# Swapping antibody side chains against a MerR family regulator

The target was a MerR family transcriptional regulator from Bacillales.

Target sequence: MHISELSDKTGVSLRSLRYYEEKELLRPDRSANGYRQYAESDIERVRLIQMYFGLGLTVKEIVSFFECAFDDSPKQECLPSAIEVGRKKLDEITRRMEQLQQAKTHLEQSIARWERILRKGDGSRE

Starting antibody Fv, numbered sequentially along each chain: VH: EVQLVESGGGLVQPGGSLRLSCAASGFTSDLLRMHWVRQAPGKGLEWVAYIRALVDRIYYADSVKGRFTISADTSKNTAYLQMNSLRAEDTAVYYCARQKWLSSSGGLAYWGQGTLVTVSS VL: DIQMTQSPSSLSASVGDRVTITCRASQSISNSLAWYQQKPGKAPKLLIYSASSLQSGVPSRFSGSRSGTDFTLTISSLQPEDFATYYCQQYKSFRYTFGQGTKVEIK

This is the structural model for those sequences.
């Protein structure tokens, strides 16, 4: 598929896709005419790249992970540090999920309270 | 086209120093990564060092650690091997070599022609 | 470091022969193994990567296989241009290591 179709299917700008190619995170094939062509597997790769950015990894960290960890056979030297970084990011995500859960619970309780007040309008029914 | 060209080999006395260069073309400067592999006359291949400049990743063979320094100048798309405290056993043809792609091509697909380093009195 | 033990050190063969070269890793390296061909005065040429995948432009008479930590390069019908030295190499570690080589000579 062409780069514009990849952009449409992933929601990632053409500028970002060219940046990923420049950093060797994305590698298109060339057609007979020399145009960039991407495979269906590149959709999933772009989504993984976006997920890692969402986790707060820098481009340098993502490039390092591609060299170390993304292959079926990761390099043995970087597994301990990759696990350590992964655990730290997992802890950060867990804390954020807990904060969001507390906010959700508080809001649910507030809405229930406000609904009771609205139903009682004049305070005479209860 | 990808091309790798070594230079800087020559004759040097034991304890001396020499700097090898590997000029790469057909790659972007941000992606500079390079291996050095050497071969003593009549002997097999011995891996020497690796650099990936973007992520500050450097590794050395135990036989050269502390004496050799690998570096890169991404603006010139060139890797260097600074060889200090040279010994007779460092006599070899030195190749620079590189894999084709990060994740799907693990072997060294690109090699230079080699440059001869002779350490002799 | 991961040791690569290659055998035989040399062999003599005739054109048309089936040639087998083996390499053993000192620990599991999964499929992170390459095979190279080297002719005198030339740089090595990549033949096989990922234990069994044929590099572009390499004749189909070359093949690779893995059984645990044992790896095999096979030339199904030796041609005159195949007389060379062959090396295995692991890339499971950033610290690459090569087997000692196998010289294939004319009988």
């Amino acid at each position: 598929m062409h780069i514009s179709e990849l952009s449409d299917k992933t929601g990632v700008s053409l500028r970002s896709l060219r940046y990923y190619e420049e950093k060797e995170l994305l590698r298109p094939d060339r057609s007979a005419n020399g145009y960039r062509q991407y495979a269906e597997s590149d959709i999933e790769r772009v989504r993984l790249i976006q997920m890692y950015f969402g986790l707060g990894l820098t481009v340098k960290e993502i490039v390092s992970f591609f060299e170390c960890a993304f292959d079926d056979s990761p390099k043995q030297e970087c597994l301990p540090s990759a696990i350590e970084v992964g655990r730290k990011k997992l802890d950060e995500i867990t804390r954020r999920m807990e904060q969001l859960q507390q906010a959700k619970t508080h809001l649910e309780q507030s809405i229930a309270r406000w609904e009771r007040i609205l139903r009682k309008g004049d305070g005479s029914r209860e | 086209e990808v091309q790798l060209v070594e230079s800087g080999g020559g004759l040097v006395q034991p304890g001396g120093s020499l700097r090898l260069s590997c000029a790469a073309s057909g790659f972007t400067s941000d992606l500079l990564r390079m291996h050095w592999v050497r071969q003593a006359p009549g002997k097999g291949l011995e891996w020497v060092a690796y650099i990936r400049a973007l992520v500050d990743r450097i590794y050395y063979a135990d036989s050269v650690k502390g004496r050799f320094t690998i570096s890169a100048d991404t603006s010139k798309n060139t890797a260097y091997l600074q060889m200090n405290s040279l010994r007779a056993e460092d006599t070899a043809v030195y190749y620079c070599a590189r894999q084709k792609w990060l994740s799907s091509s693990g072997g060294l697909a690109y090699w230079g022609q080699g440059t001869l380093v002779t350490v002799s009195s | 470091d991961i040791q690569m033990t290659q055998s035989p050190s040399s062999l003599s063969a005739s054109v048309g022969d089936r040639v087998t070269i083996t390499c053993r890793a000192s620990q599991s390296i999964s499929n992170s193994l390459a095979w190279y061909q080297q002719k005198p005065g030339k740089a090595p040429k990549l033949l096989i990567y990922s234990a069994s995948s044929l590099q572009s432009g390499v004749p189909s008479r070359f093949s690779g296989s893995r059984s645990g930590t044992d790896f095999t390069l096979t030339i199904s019908s030796l041609q005159p241009e195949d007389f060379a030295t062959y090396y295995c190499q692991q890339y499971k570690s950033f610290r690459y290591t090569f087997g000692q080589g196998t010289k294939v000579e004319i009988k």

All structures and binding outcomes here were predicted, and none was measured.

## Heavy-chain loops around the target's Glu24 and Glu67

The binder was first changed by heavy p.Ser105Arg in CDR-H3, and predicted binding fell sharply. Serine had made no steady target contact, and the arginine variant could not be placed reliably, so contacts left the drop unexplained.

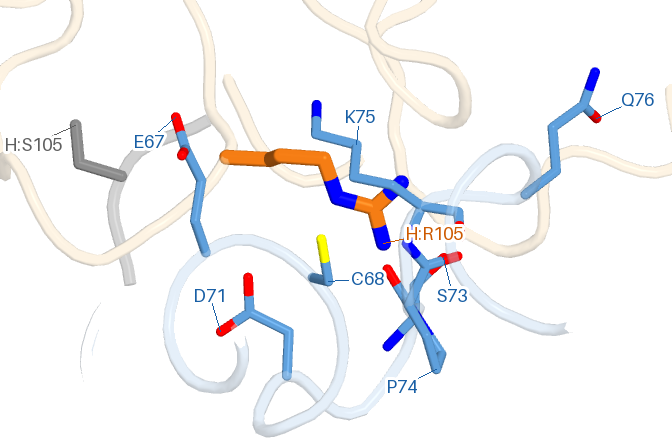
Heavy p.Ser105Arg overlaid on the earlier pose, with the old side chain gray, the new one orange and target residues, including Asp71 and Ser73, blue. In every panel, a dashed line is a polar contact in that particular model; only those that persist from model to model count as bonds in the text.

The expected affinity of the heavy p.Leu31Phe variant stayed about level with the running best. In CDR-H1, leucine had rested against the target's Lys23 and Glu24, whereas phenylalanine found no lasting partner. The starting design stayed.

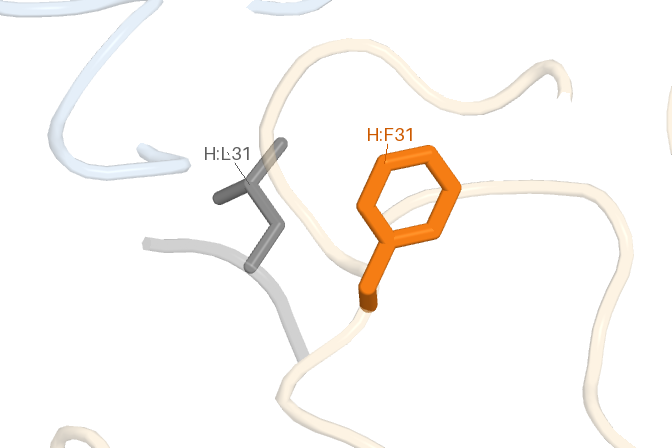
Heavy p.Leu31Phe, with the old binder overlaid on the new pose and no target residue close enough to draw.

Next came heavy p.Arg52Asn and p.Trp101Tyr, and modelled binding improved greatly. In CDR-H2, Arg52 had formed salt bridges with the target's Glu24 and Glu67; the shorter, neutral asparagine stayed against Glu67 and hydrogen-bonded to it. In CDR-H3, tyrosine kept tryptophan's contact with target Arg27 but lost Glu24 and Leu26. Other binder arginines already paired with both glutamates, perhaps making Arg52's charge dispensable. Both swaps were carried forward.

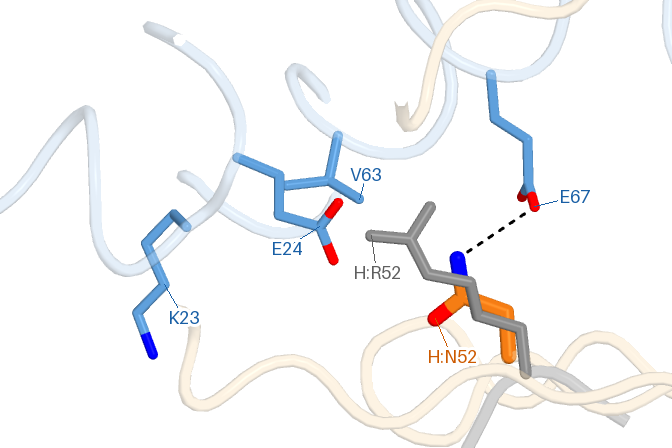
Heavy p.Arg52Asn with target Lys23, Glu24, Val63 and Glu67.

With heavy p.Arg57Glu and p.Leu102Tyr in place, predicted engagement was far worse than for the running best. Arg57 in CDR-H2 had hydrogen-bonded to target Ser64 and paired with Glu67, while Leu102 in CDR-H3 nestled against target Glu24, Val63, Phe66 and Glu67. No dependable pose emerged. Charge repulsion at 57 or crowding at 102 could have been responsible.

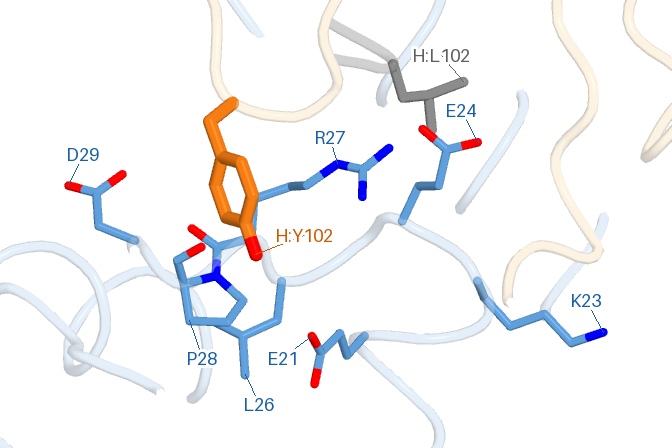
Heavy p.Leu102Tyr overlaid on the earlier pose, near target Glu24, Leu26 and Arg27.

Heavy p.Ser105Arg was then applied to the new running best, with no net effect on computed binding. Arginine grazed target Asp71, where serine had no steady partner. The swap was not kept, but its earlier penalty apparently depended on the surrounding sequence.

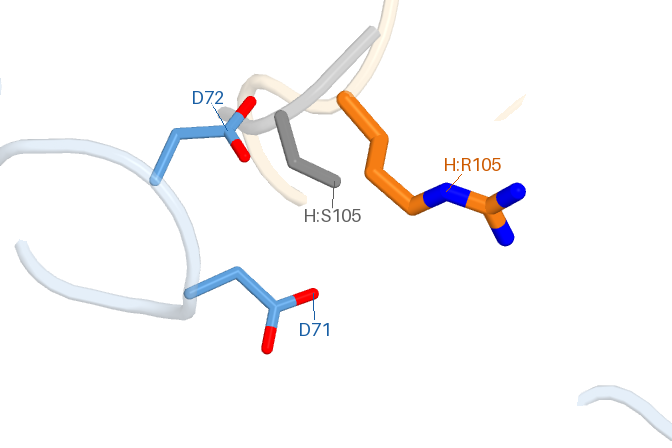
Heavy p.Ser105Arg with target Asp71 and Asp72.

Predicted affinity for the variant with heavy p.Leu54Asn and p.Arg98Gln remained near the running best. Position 54 in CDR-H2 traded packing against target Val63 for a faint touch on Lys60, and position 98 in CDR-H3 lost its salt bridge to target Glu24. Glutamine also removed a positive charge near target Arg27, possibly offsetting those losses. Neither swap was retained.

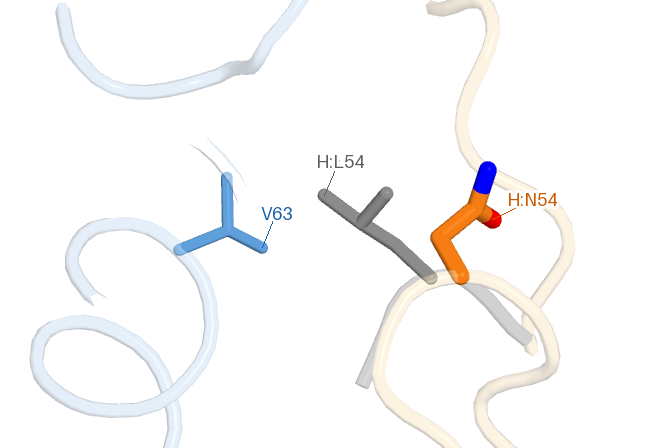
Heavy p.Leu54Asn with target Val63.

For the reversal heavy p.Tyr101Trp, modelled binding held. Tryptophan touched target Glu24 as well as Arg27, without clear benefit, so tyrosine stayed. This variant differed from the start only by heavy p.Arg52Asn, which pointed to that swap as the main source of the earlier gain.

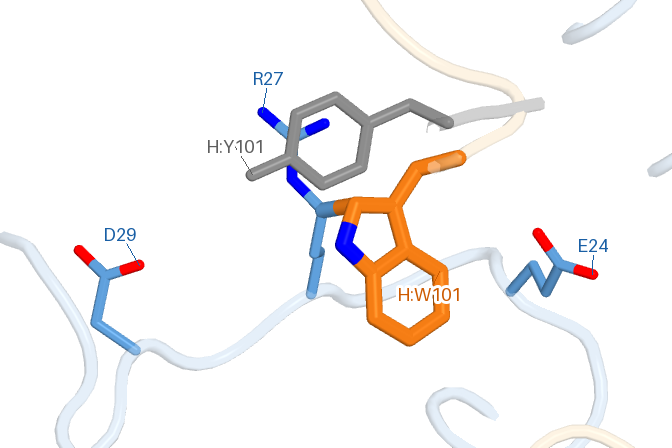
Heavy p.Tyr101Trp with target Glu24, Arg27 and Asp29.

With heavy p.Leu31Phe tried again, the target was predicted to be engaged better than by the running best. Leucine here had touched only target Glu24, while the broader ring lay against Lys23 too, plausibly using the carbon stems of both charged side chains. Heavy Asp30 and Arg57 gained packing against target Lys23 and Cys68, respectively, although heavy Ser29 lost a hydrogen bond to the target's Glu22 backbone. This once-neutral swap joined the running best.

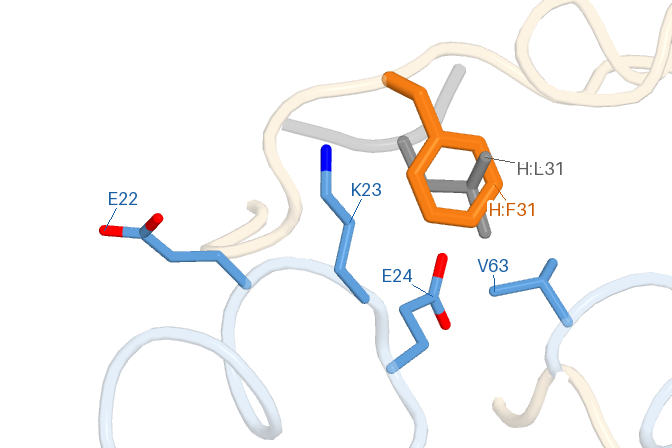
Heavy p.Leu31Phe with target Glu22, Lys23, Glu24 and Val63.

## Both chains around the target's Cys68 and Glu77

The binder next received heavy p.Arg57Lys and light p.Ser30Thr, and predicted binding weakened. Lysine preserved the salt bridge to target Glu67 but lost the Ser64 hydrogen bond and Cys68 contact, suggesting that its single amine could not replace arginine's branched tip. Light Phe94 also lost Cys68. In CDR-L1, threonine merely brushed target Ser73, as serine had. A new salt bridge from heavy Lys100 to target Asp29 did not rescue the pair.

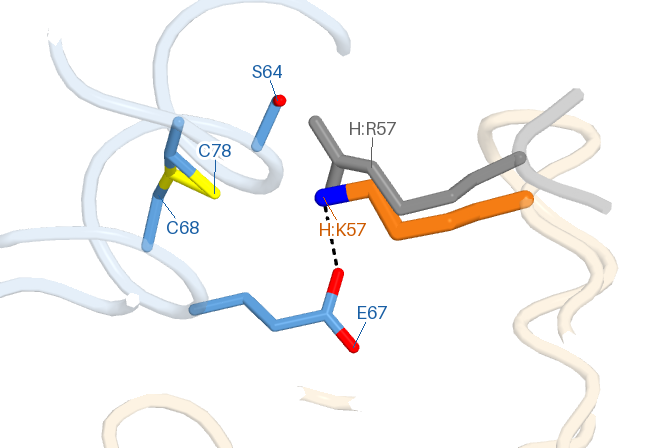
Heavy p.Arg57Lys with target Ser64, Glu67, Cys68 and Cys78.

The expected affinity of the variant combining heavy p.Tyr59Asn and light p.Phe94Ala sank far below the running best. Tyr59 in CDR-H2 had leaned on target Glu77, and Phe94 in CDR-L3 had sat among target Glu67, Cys68, Lys75 and Glu77. The variant had no trustworthy pose. Lost aromatic packing was a likely cause, though the two swaps' shares were unknown.

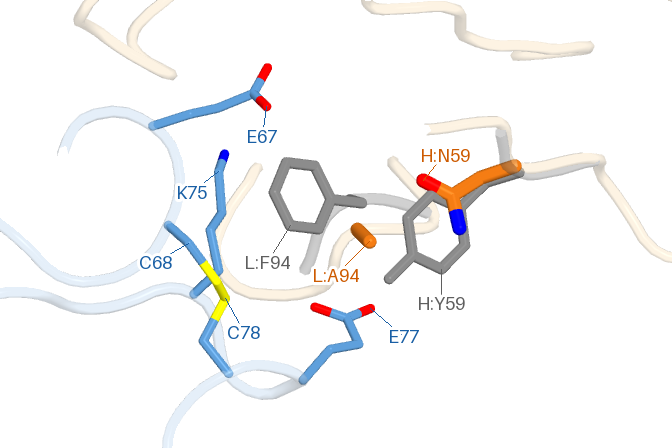
Light p.Phe94Ala and heavy p.Tyr59Asn overlaid on the earlier pose, near target Glu67, Cys68, Lys75 and Glu77.

Then came light p.Ser30Asn and p.Phe94Tyr, for which computed binding worsened greatly. Asparagine lost serine's marginal contact with target Ser73. Tyrosine kept most of phenylalanine's contacts, including the backbone hydrogen bond to target Glu77, but touched Cys78 instead of Cys68; heavy Arg57 lost Cys68 too. The added hydroxyl may have fitted poorly, although the asparagine could also have contributed.

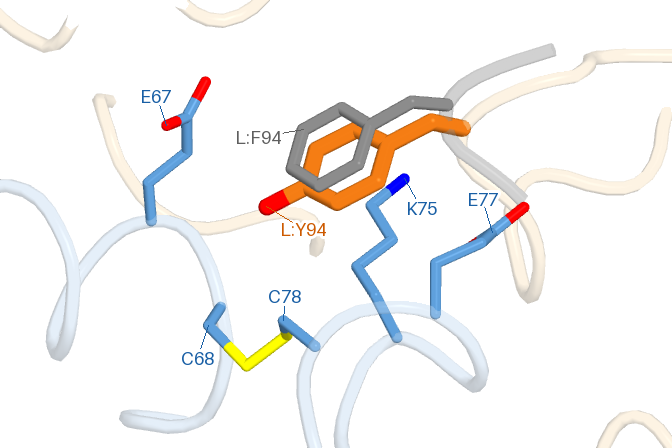
Light p.Phe94Tyr with target Glu67, Cys68, Lys75, Glu77 and Cys78.

With light p.Phe94Gly alone, modelled engagement was far poorer than for the running best. Glycine removed the ring that had spanned target Glu67, Cys68, Lys75 and Glu77, and no reliable complex resulted. This single swap showed that the position mattered, probably through packing and perhaps also because glycine loosens a loop.

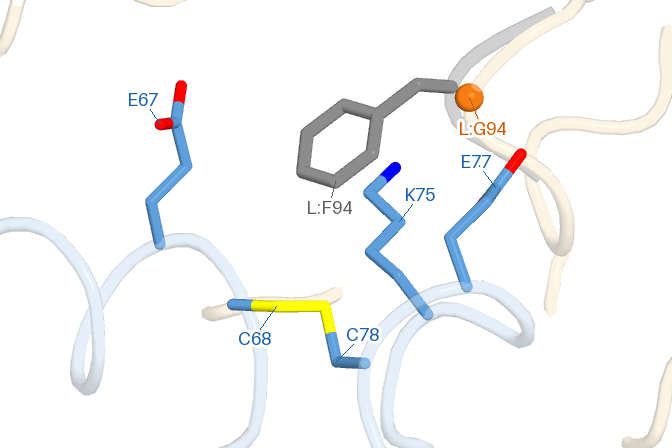
Light p.Phe94Gly overlaid on the earlier pose, near target Glu67, Cys68, Lys75 and Glu77.

## Heavy-chain contacts along the target's Val63 to Glu67 stretch

Changing the binder by heavy p.Leu102Lys impaired predicted binding. Leucine had fitted against target Glu24, Val63 and Glu67; lysine instead formed a salt bridge with Asp29. The pose shifted, and heavy Asp30 and Phe31 lost their packing against target Lys23. Even with another new bridge, from heavy Asp56 to target Lys60, charge pairing apparently did not repay the lost fit.

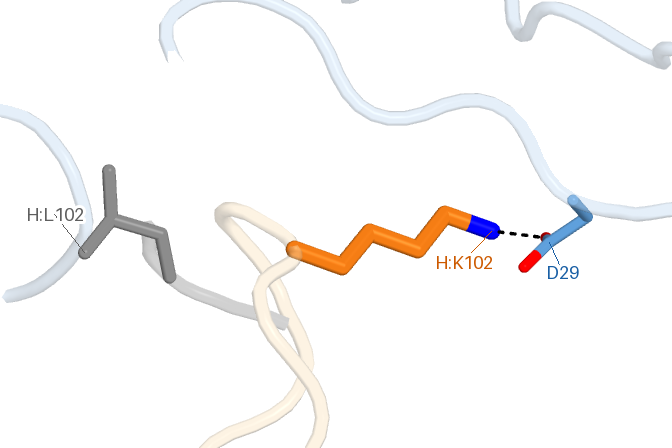
Heavy p.Leu102Lys near target Asp29, with the old binder overlaid on the new pose.

The modelled affinity of the variant carrying heavy p.Arg57Ile and light p.Ser30Thr dropped far below the running best. Isoleucine only skimmed target Glu67, giving up the salt bridge and the Ser64 and Cys68 contacts, while threonine again brushed target Ser73. Because the heavy Lys57 variant shared this light-chain swap and suffered less, a long, positive side chain at 57 appeared valuable.

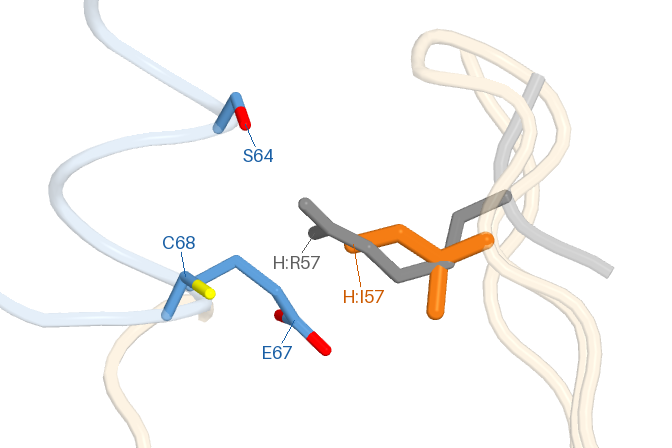
Heavy p.Arg57Ile with target Ser64, Glu67 and Cys68.

## The whole interface

The best design carried heavy p.Leu31Phe, p.Arg52Asn and p.Trp101Tyr, and was predicted to bind far better than the start, with a confidently modelled interface.

Final sequence: VH: EVQLVESGGGLVQPGGSLRLSCAASGFTSDFLRMHWVRQAPGKGLEWVAYINALVDRIYYADSVKGRFTISADTSKNTAYLQMNSLRAEDTAVYYCARQKYLSSSGGLAYWGQGTLVTVSS VL: DIQMTQSPSSLSASVGDRVTITCRASQSISNSLAWYQQKPGKAPKLLIYSASSLQSGVPSRFSGSRSGTDFTLTISSLQPEDFATYYCQQYKSFRYTFGQGTKVEIK

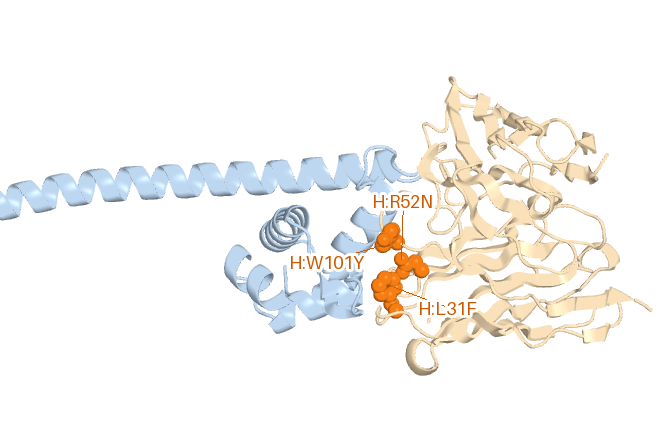
The final complex, with the target pale blue, the binder pale orange and the changed side chains as orange spheres.

The predictions favored surrounding target Glu67 with complementary partners: a compact, neutral asparagine at heavy 52, a hydrophobic leucine at heavy 102, and an arginine at heavy 57 that also reached target Ser64 and Cys68. They favored phenylalanine at light 94, between target Cys68 and Glu77, and, once the other two swaps were present, at heavy 31 against target Lys23 and Glu24. Heavy 101 accepted either tyrosine or tryptophan.

They argued against stripping the ring from light 94 or putting lysine at heavy 102. With less certainty, since those swaps came in pairs, they also disfavored replacing heavy Arg57 or placing tyrosine at light 94 or heavy 102. On this target, extra salt bridges were a poor guide to predicted affinity, and a well-fitting side chain seemed to matter more.